Editing a minibinder against a Temnothorax NTF2-related export protein-like target

Target sequence: MVLCIFNAYDFDNKHLQNLLDPTIAKVRDFTQLYYEFLDNNRDMVLSMYVDHSFVIWNEHTIAGKEEIKNLWQKLPTSRHMMDSFEAYAIAADQTIFMVKINGFVEYEGYRRLKIRNNLMITAVDNSLKVVNDSIRVTLDNITTSL

Starting binder: VLRLSDLNFIDSEATLNDDDTATFTHKARPKDPDRPDEEITVRGVFRPTPDGLVAVFRDDKGNLIDVRAYNLKPTRLV

Computed backbone of the complex, before any changes:
């Protein structure tokens, strides 16, 4: 029995199968919680990092938990909205992930801005941790049209 | 000679490589006020290892900027 559908299934459904993977779903839930802590409980976001995590926030490179804490404390209160999510395991045992998020952020005193996060996330001790978060915040062309 | 802390980052992009690594590509400018207003590209390659994860950062000439090792003992989620 020859199934030509098999090859078409592989190309068309690979992205969908990735989105439905239970481990990828946990990574997505983790990134939603990460935004929720940034928005509503910034002290708790430090538990989502490891000692040598680093953040690139626009032009600023911030390394280490204490420096990252200081970064978040300097930013206005935020509200994040995730528009798209992609996650890919880069280790065969599904313990290390490259994650790309596009969305919007509203800072107190500002209208909505576009945000992009490029993250490395790892599973350690049955938890997820952010190793690196490279963040770019830019003007949203939609908001400037108003 | 340049280190990550010597750079102002302008933009970043992440790509999945064919060998199960990820590259974070950054546009950056040196912080040194005496330098021309020059843009460079910095690439950080993240590679899984048996004990965790290693990231190697190089500029567009191949010069090593930084190495970060994460000895995290990754374990599968239950």
């Amino acid at each position: 029995m020859v199934l030509c559908i098999f090859n078409a299934y592989d190309f068309d459904n690979k992205h969908l199968q990735n989105l439905l993977d239970p481990t990828i779903a946990k990574v997505r839930d983790f990134t939603q919680l990460y935004y929720e802590f940034l928005d509503n409980n910034r002290d708790m976001v430090l538990s989502m990092y490891v000692d040598h995590s680093f953040v690139i926030w626009n032009e600023h490179t911030i390394a280490g938990k204490e420096e990252i804490k200081n970064l978040w404390q300097k930013l206005p209160t935020s509200r994040h909205m995730m528009d798209s999510f992609e996650a890919y395991a880069i280790a065969a045992d599904q313990t290390i992930f490259m994650v790309k998020i596009n969305g919007f952020v509203e800072y107190e005193g500002y209208r909505r801005l576009k945000i992009r996060n490029n993250l490395m996330i790892t599973a350690v001790d049955n938890s997820l941790k952010v190793v690196n978060d490279s963040i770019r915040v830019t003007l949203d062309n939609i908001t400037t049209s108003l | 000679v340049l280190r990550l802390s010597d750079l102002n980052f302008i933009d970043s992009e992440a790509t999945l490589n064919d060998d199960d690594t990820a590259t974070f590509t950054h546009k950056a400018r040196p912080k040194d006020p005496d330098r021309p207003d020059e843009e460079i590209t910095v690439r950080g390659v993240f590679r899984p290892t048996p004990d965790g994860l290693v990231a190697v950062f190089r500029d567009d000439k191949g010069n090593l900027i930084d190495v970060r090792a994460y000895n995290l003992k990754p374990t599968r989620l239950v």

All structures and binding outcomes here are computed predictions, not measurements.

1. What do Thr15→Glu and Arg76→Lys do to the starting binder? Result: Together they are predicted to boost binding, and this mutant becomes the working design. Position 15, in the first strand, only grazes target Met98 either way. In the tail, Arg76 rests against target Asp93, whereas Lys76 just brushes Asp93 and Thr95. Binder Glu13 gains a salt bridge to target Arg116, which may help, but neither edit can be credited alone.

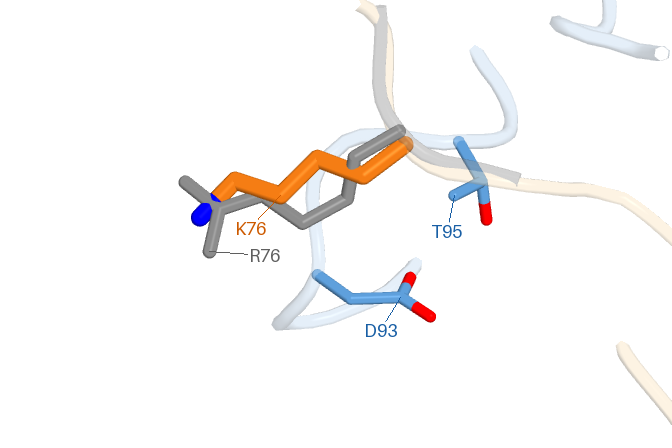
Arg76→Lys beside target Asp93 and Thr95, with the old side chain gray, the new one orange and target residues blue. Here and below, any dashes link polar atoms that lie close in one sampled model; the text counts only contacts that most of the models share.

2. How does the binder respond to two charge reversals, Glu15→Lys and Arg68→Glu? Result: Predicted binding diminishes, so both are dropped. Lys15 still grazes target Met98, but Glu68, in the fifth strand, loses arginine's packing against target Phe54. A short, charged carboxylate is plausibly a poor partner for that ring. Binder Glu13 also loses its bridge to target Arg116, so either edit could be responsible.

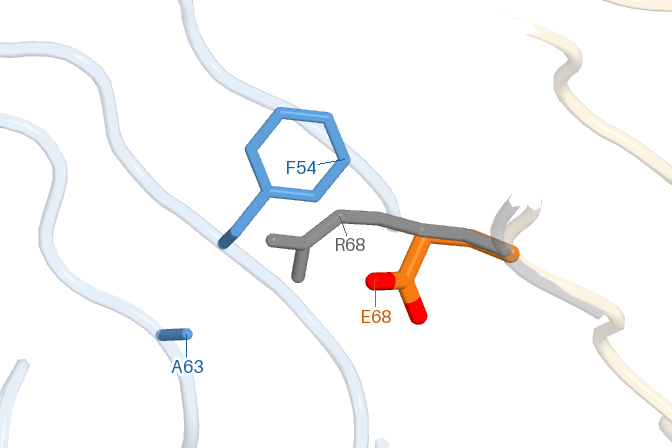
Arg68→Glu with target Phe54 and Ala63.

3. What follows from Ala14→Met in the binder's first strand? Result: The edit is predicted to diminish binding sharply and is discarded. Ala14 sits against target Met98 and Asn118 while its backbone hydrogen-bonds to target Lys100. The mutant cannot be placed reliably on the target, so its contacts are unknown. Probably this spot has room for a methyl group but not for methionine.

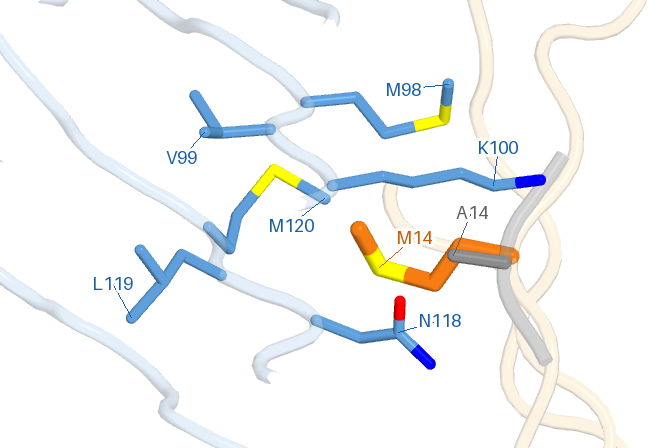
Ala14→Met among target Met98, Lys100, Asn118 and Met120.

4. Phe46→Tyr adds a hydroxyl in the binder's third strand; with what effect? Result: It is predicted to diminish binding, and phenylalanine stays. Phe46 lies against target Phe54, Met120 and Asn132. Tyrosine keeps Met120 and hydrogen-bonds to Asn132, but both it and binder Arg68 lose Phe54. First-strand contacts also shift, with binder Phe9 no longer packing against target Glu59. The new polar contacts apparently do not repay the lost packing.

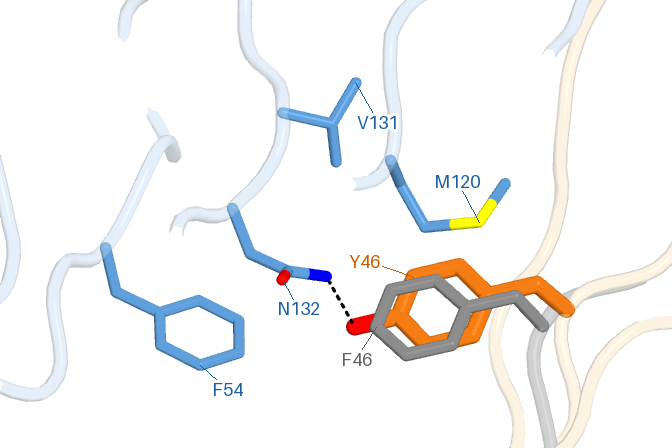
Phe46→Tyr with target Phe54, Met120 and Asn132.

5. What if binder Asp11→Trp is combined with Arg68→Ile? Result: Predicted binding is essentially unchanged, and neither edit is kept. Trp11 gives up aspartate's salt bridge to target Arg116 and only skims target Arg136. Ile68 retains the contact with target Phe54, as suits a nonpolar side chain. Binder Leu72 gains target Val124, while binder Phe9 loses its packing against Glu59. Gains and losses may cancel.

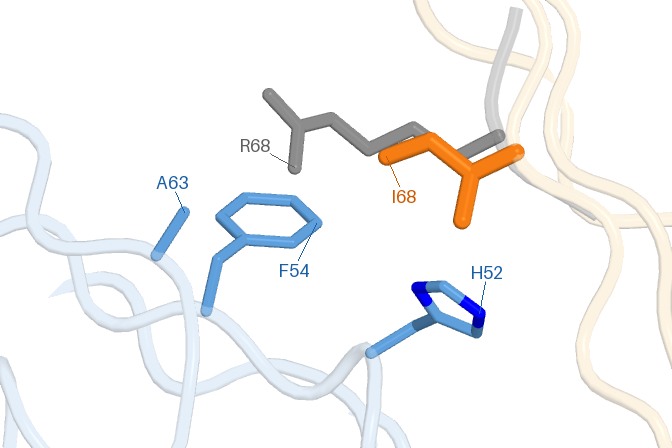
Arg68→Ile near target His52, Phe54 and Ala63.

6. How does Glu15→Tyr fare in the binder's first strand? Result: The mutant is predicted to diminish binding relative to the working design, which keeps glutamate. Both side chains make only glancing contact with target Met98, so the ring finds no new surface to cover. The contacts do not explain the decline.

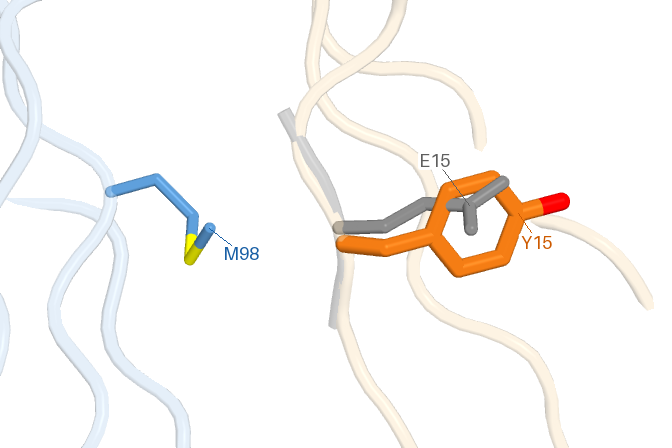
Glu15→Tyr beside target Met98.

7. What comes of pairing binder Phe46→Leu with Lys76→Gln? Result: The pair is predicted to diminish binding greatly and is set aside. No dependable bound arrangement emerges. Lys76 only brushes target Asp93 and Thr95, whereas Phe46 spans target Phe54, Met120 and Asn132. Losing the ring is therefore the likelier cause, though the edits are not separated.

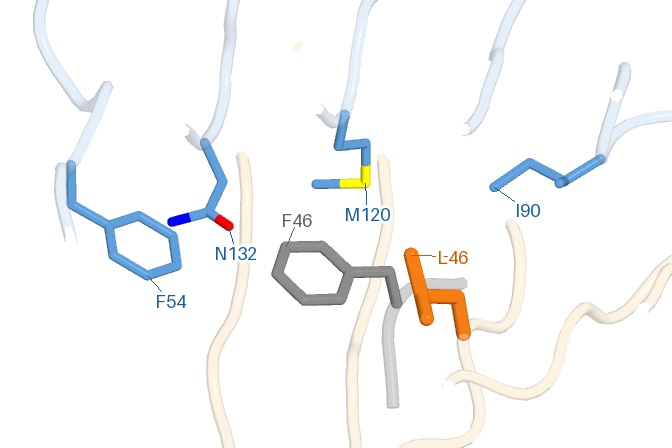
Phe46→Leu with target Phe54, Ile90, Met120 and Asn132.

8. What does Leu77→Phe do in the binder's tail? Result: Binding is predicted to diminish, so leucine remains. Leu77 nestles among target Lys26, Ala123, Asn126, Ser127 and Leu128, while Phe77 makes no consistent contact with the target. The pocket seems to fit a branched aliphatic side chain better than a broad, rigid ring.

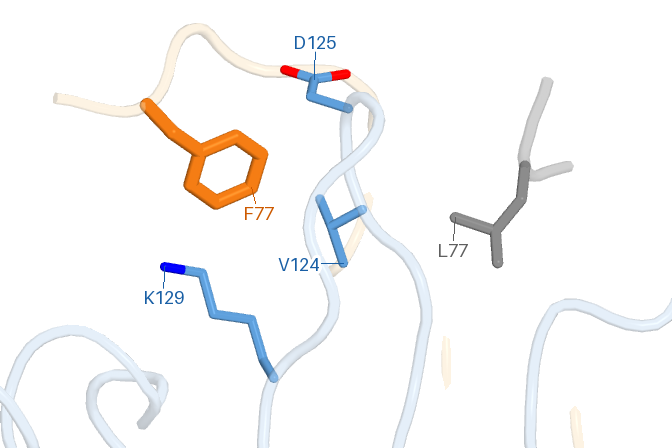
Leu77→Phe near target Val124, Asp125 and Lys129, with the old binder superimposed on the new pose.

9. And Pro74→Arg, earlier in the same tail? Result: This edit is predicted to boost binding and joins the working design. Proline lies against target Thr95 and Ile96. Arginine preserves that packing and adds a salt bridge to target Asp93 and a hydrogen bond to Thr95. Its long stem and charged tip appear well matched to a nonpolar patch bordered by an acidic loop.

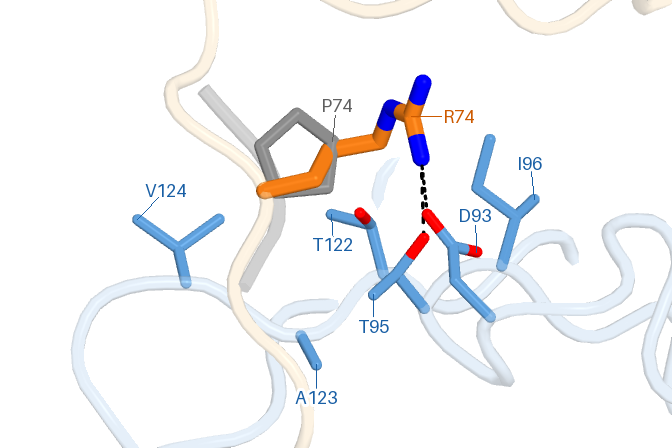
Pro74→Arg with target Asp93, Thr95 and Ile96.

10. Where does His26→Gln, in the binder's second strand, lead? Result: It is predicted to diminish binding and is not adopted. Either residue only skims target Ile56 and Ser134, but binder Phe9 loses its packing against target Glu59. Histidine may help position the first strand, although its own contacts offer little explanation.

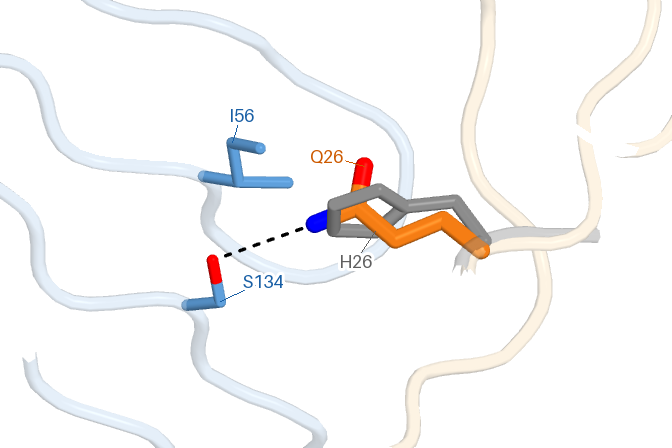
His26→Gln beside target Ile56 and Ser134.

11. What happens with Leu77→Ala in the binder's tail? Result: Predicted binding diminishes steeply, and leucine again stays. Alanine reaches only target Leu128, leaving Lys26, Ala123, Asn126 and Ser127 untouched. Far along the interface, binder Phe9 loses its backbone hydrogen bond with target Glu59. Taken with mutant 8, this suggests that the pocket must be filled, and by the right shape.

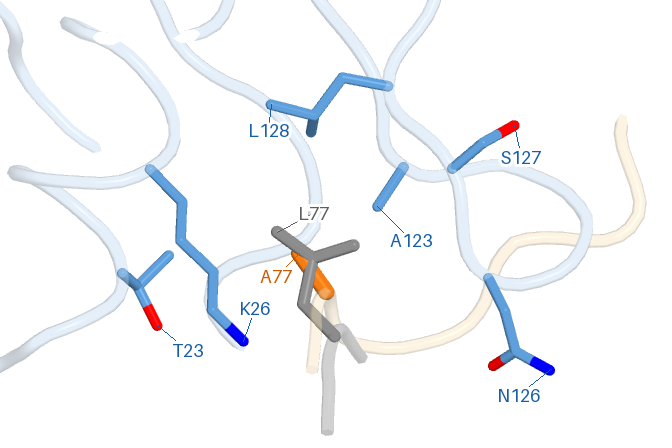
Leu77→Ala among target Lys26, Ala123, Asn126, Ser127 and Leu128.

12. How does Asp20→Met play out in the loop after the binder's first strand? Result: The edit is predicted to diminish binding and is left behind. Aspartate touches target Ile90; methionine touches both Ile90 and Ala91, and binder Glu13 gains a salt bridge to target Lys100. These gains do not account for the outcome. Aspartate often stabilizes tight turns and may do so here.

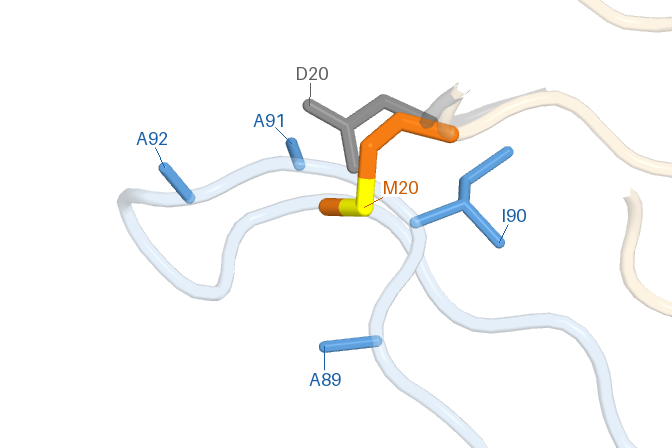
Asp20→Met beside target Ile90 and Ala91.

13. What is the joint effect of binder Leu16→Tyr and Phe24→Val? Result: They are predicted to diminish binding severely, and both are rejected. Tyr16 keeps leucine's contacts with target Tyr88 and Ile90. In the second strand, Phe24 covers target Met98, Asn118, Leu119 and Met120, whereas valine merely grazes Ser134. Binder Ala22 picks up Met120 and binder Glu13 bridges to Lys100, evidently without compensating. The vacated space is the likely problem, though Tyr16 may contribute.

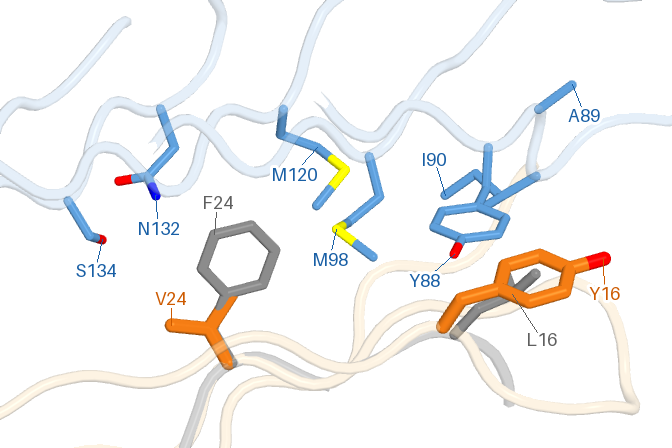
Leu16→Tyr and Phe24→Val with target Tyr88, Ile90, Met98, Met120 and Ser134.

14. What about Leu16→Pro in the binder's first strand? Result: Proline is predicted to boost binding and enters the working design. It keeps target Tyr88 and trades Ile90 for Met98. The backbone of binder Phe9 gains a hydrogen bond to target Arg136, while binder Pro48 and Leu53 lose target Ile90 and Ile96, respectively. Proline often disrupts strands, but here its compact ring may seat well against tyrosine and steady the backbone.

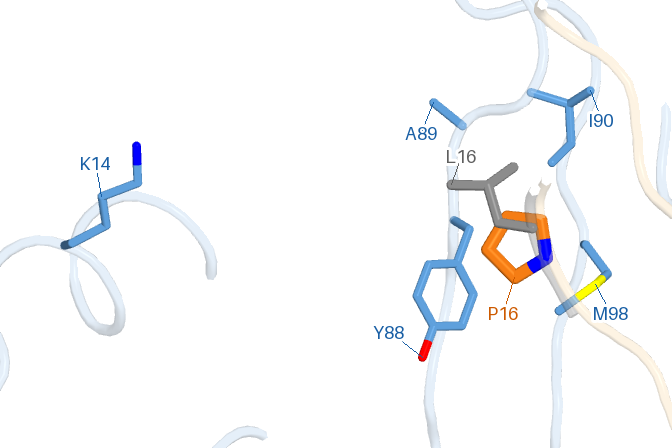
Leu16→Pro with target Tyr88, Ile90 and Met98.

15. What does shortening a first-strand acid, Glu13→Asp, do? Result: Predicted binding holds about level, and the working design keeps glutamate. Glu13 forms a salt bridge with target Arg116; Asp13 pairs with target Lys100 instead. With both positive partners nearby, either acid seems to serve.

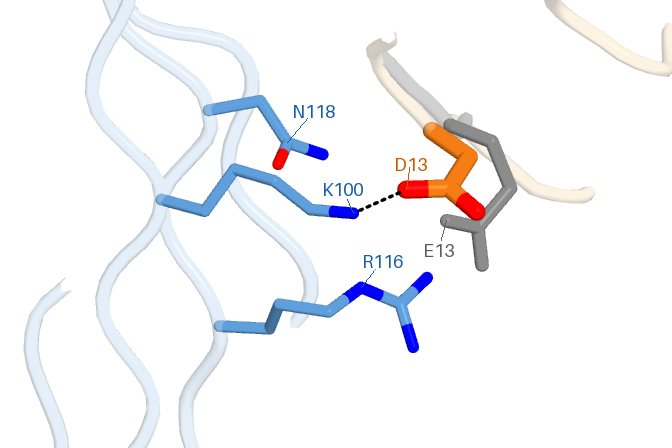
Glu13→Asp with target Lys100, Arg116 and Asn118.

16. How do binder Arg68→Met and Val78→Gln fare together? Result: The mutant is predicted to boost binding and becomes the working design. Met68, like arginine, lies against target Phe54, and its uncharged, sulfur-containing chain may suit the ring better. Terminal Gln78 keeps valine's backbone hydrogen bonds to target Lys26 and Asn126. The contact partners are unchanged, so they neither explain the gain nor assign it to one edit.

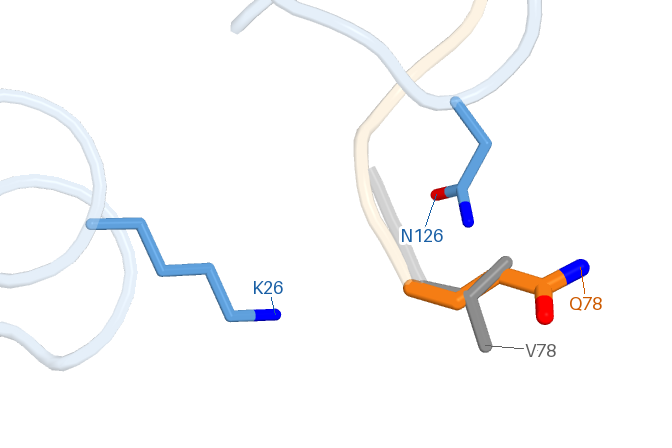
Val78→Gln beside target Lys26 and Asn126.

The best design overall carries Thr15→Glu, Leu16→Pro, Arg68→Met, Pro74→Arg, Arg76→Lys and Val78→Gln. It is predicted to bind far better than the starting binder, and its interface is modelled with confidence.

Final binder: VLRLSDLNFIDSEAEPNDDDTATFTHKARPKDPDRPDEEITVRGVFRPTPDGLVAVFRDDKGNLIDVMAYNLKRTKLQ

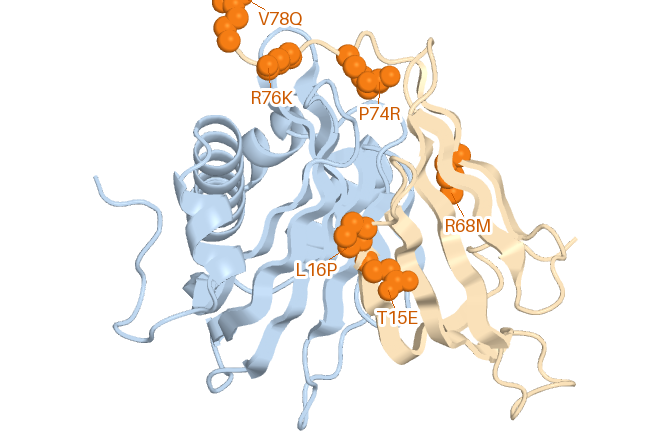
The final complex, with the target pale blue, the binder pale orange and side chains that differ from the start as orange spheres.

What does this target want? The predictions favor close-fitting nonpolar side chains against its sheet: binder Phe24 over target Met98 and Met120, binder Phe46 against target Phe54 and Met120, and a small Ala14 beside target Met98 and Asn118. They also favor proline at binder position 16 against target Tyr88, and a side chain at 68 that can lie against target Phe54, such as methionine.

Around this core, the favored designs hydrogen-bond the first strand's backbone to target Glu59, Lys100, Arg116 and Arg136, and place an acid at binder position 13 near Arg116 or Lys100. In the binder's tail, Arg74 pairs with target Asp93, and Leu77 fills the pocket between target Lys26 and Leu128.

The predictions argue against bulk at binder position 14, tyrosine at 46, and either a ring or a mere methyl at 77. Mutants with paired edits also caution against shrinking Phe24 or Phe46 and against an acid at 68. Binder Glu15, Asp20 and His26 are best retained despite their modest contacts, since the replacements tried are all predicted to diminish binding.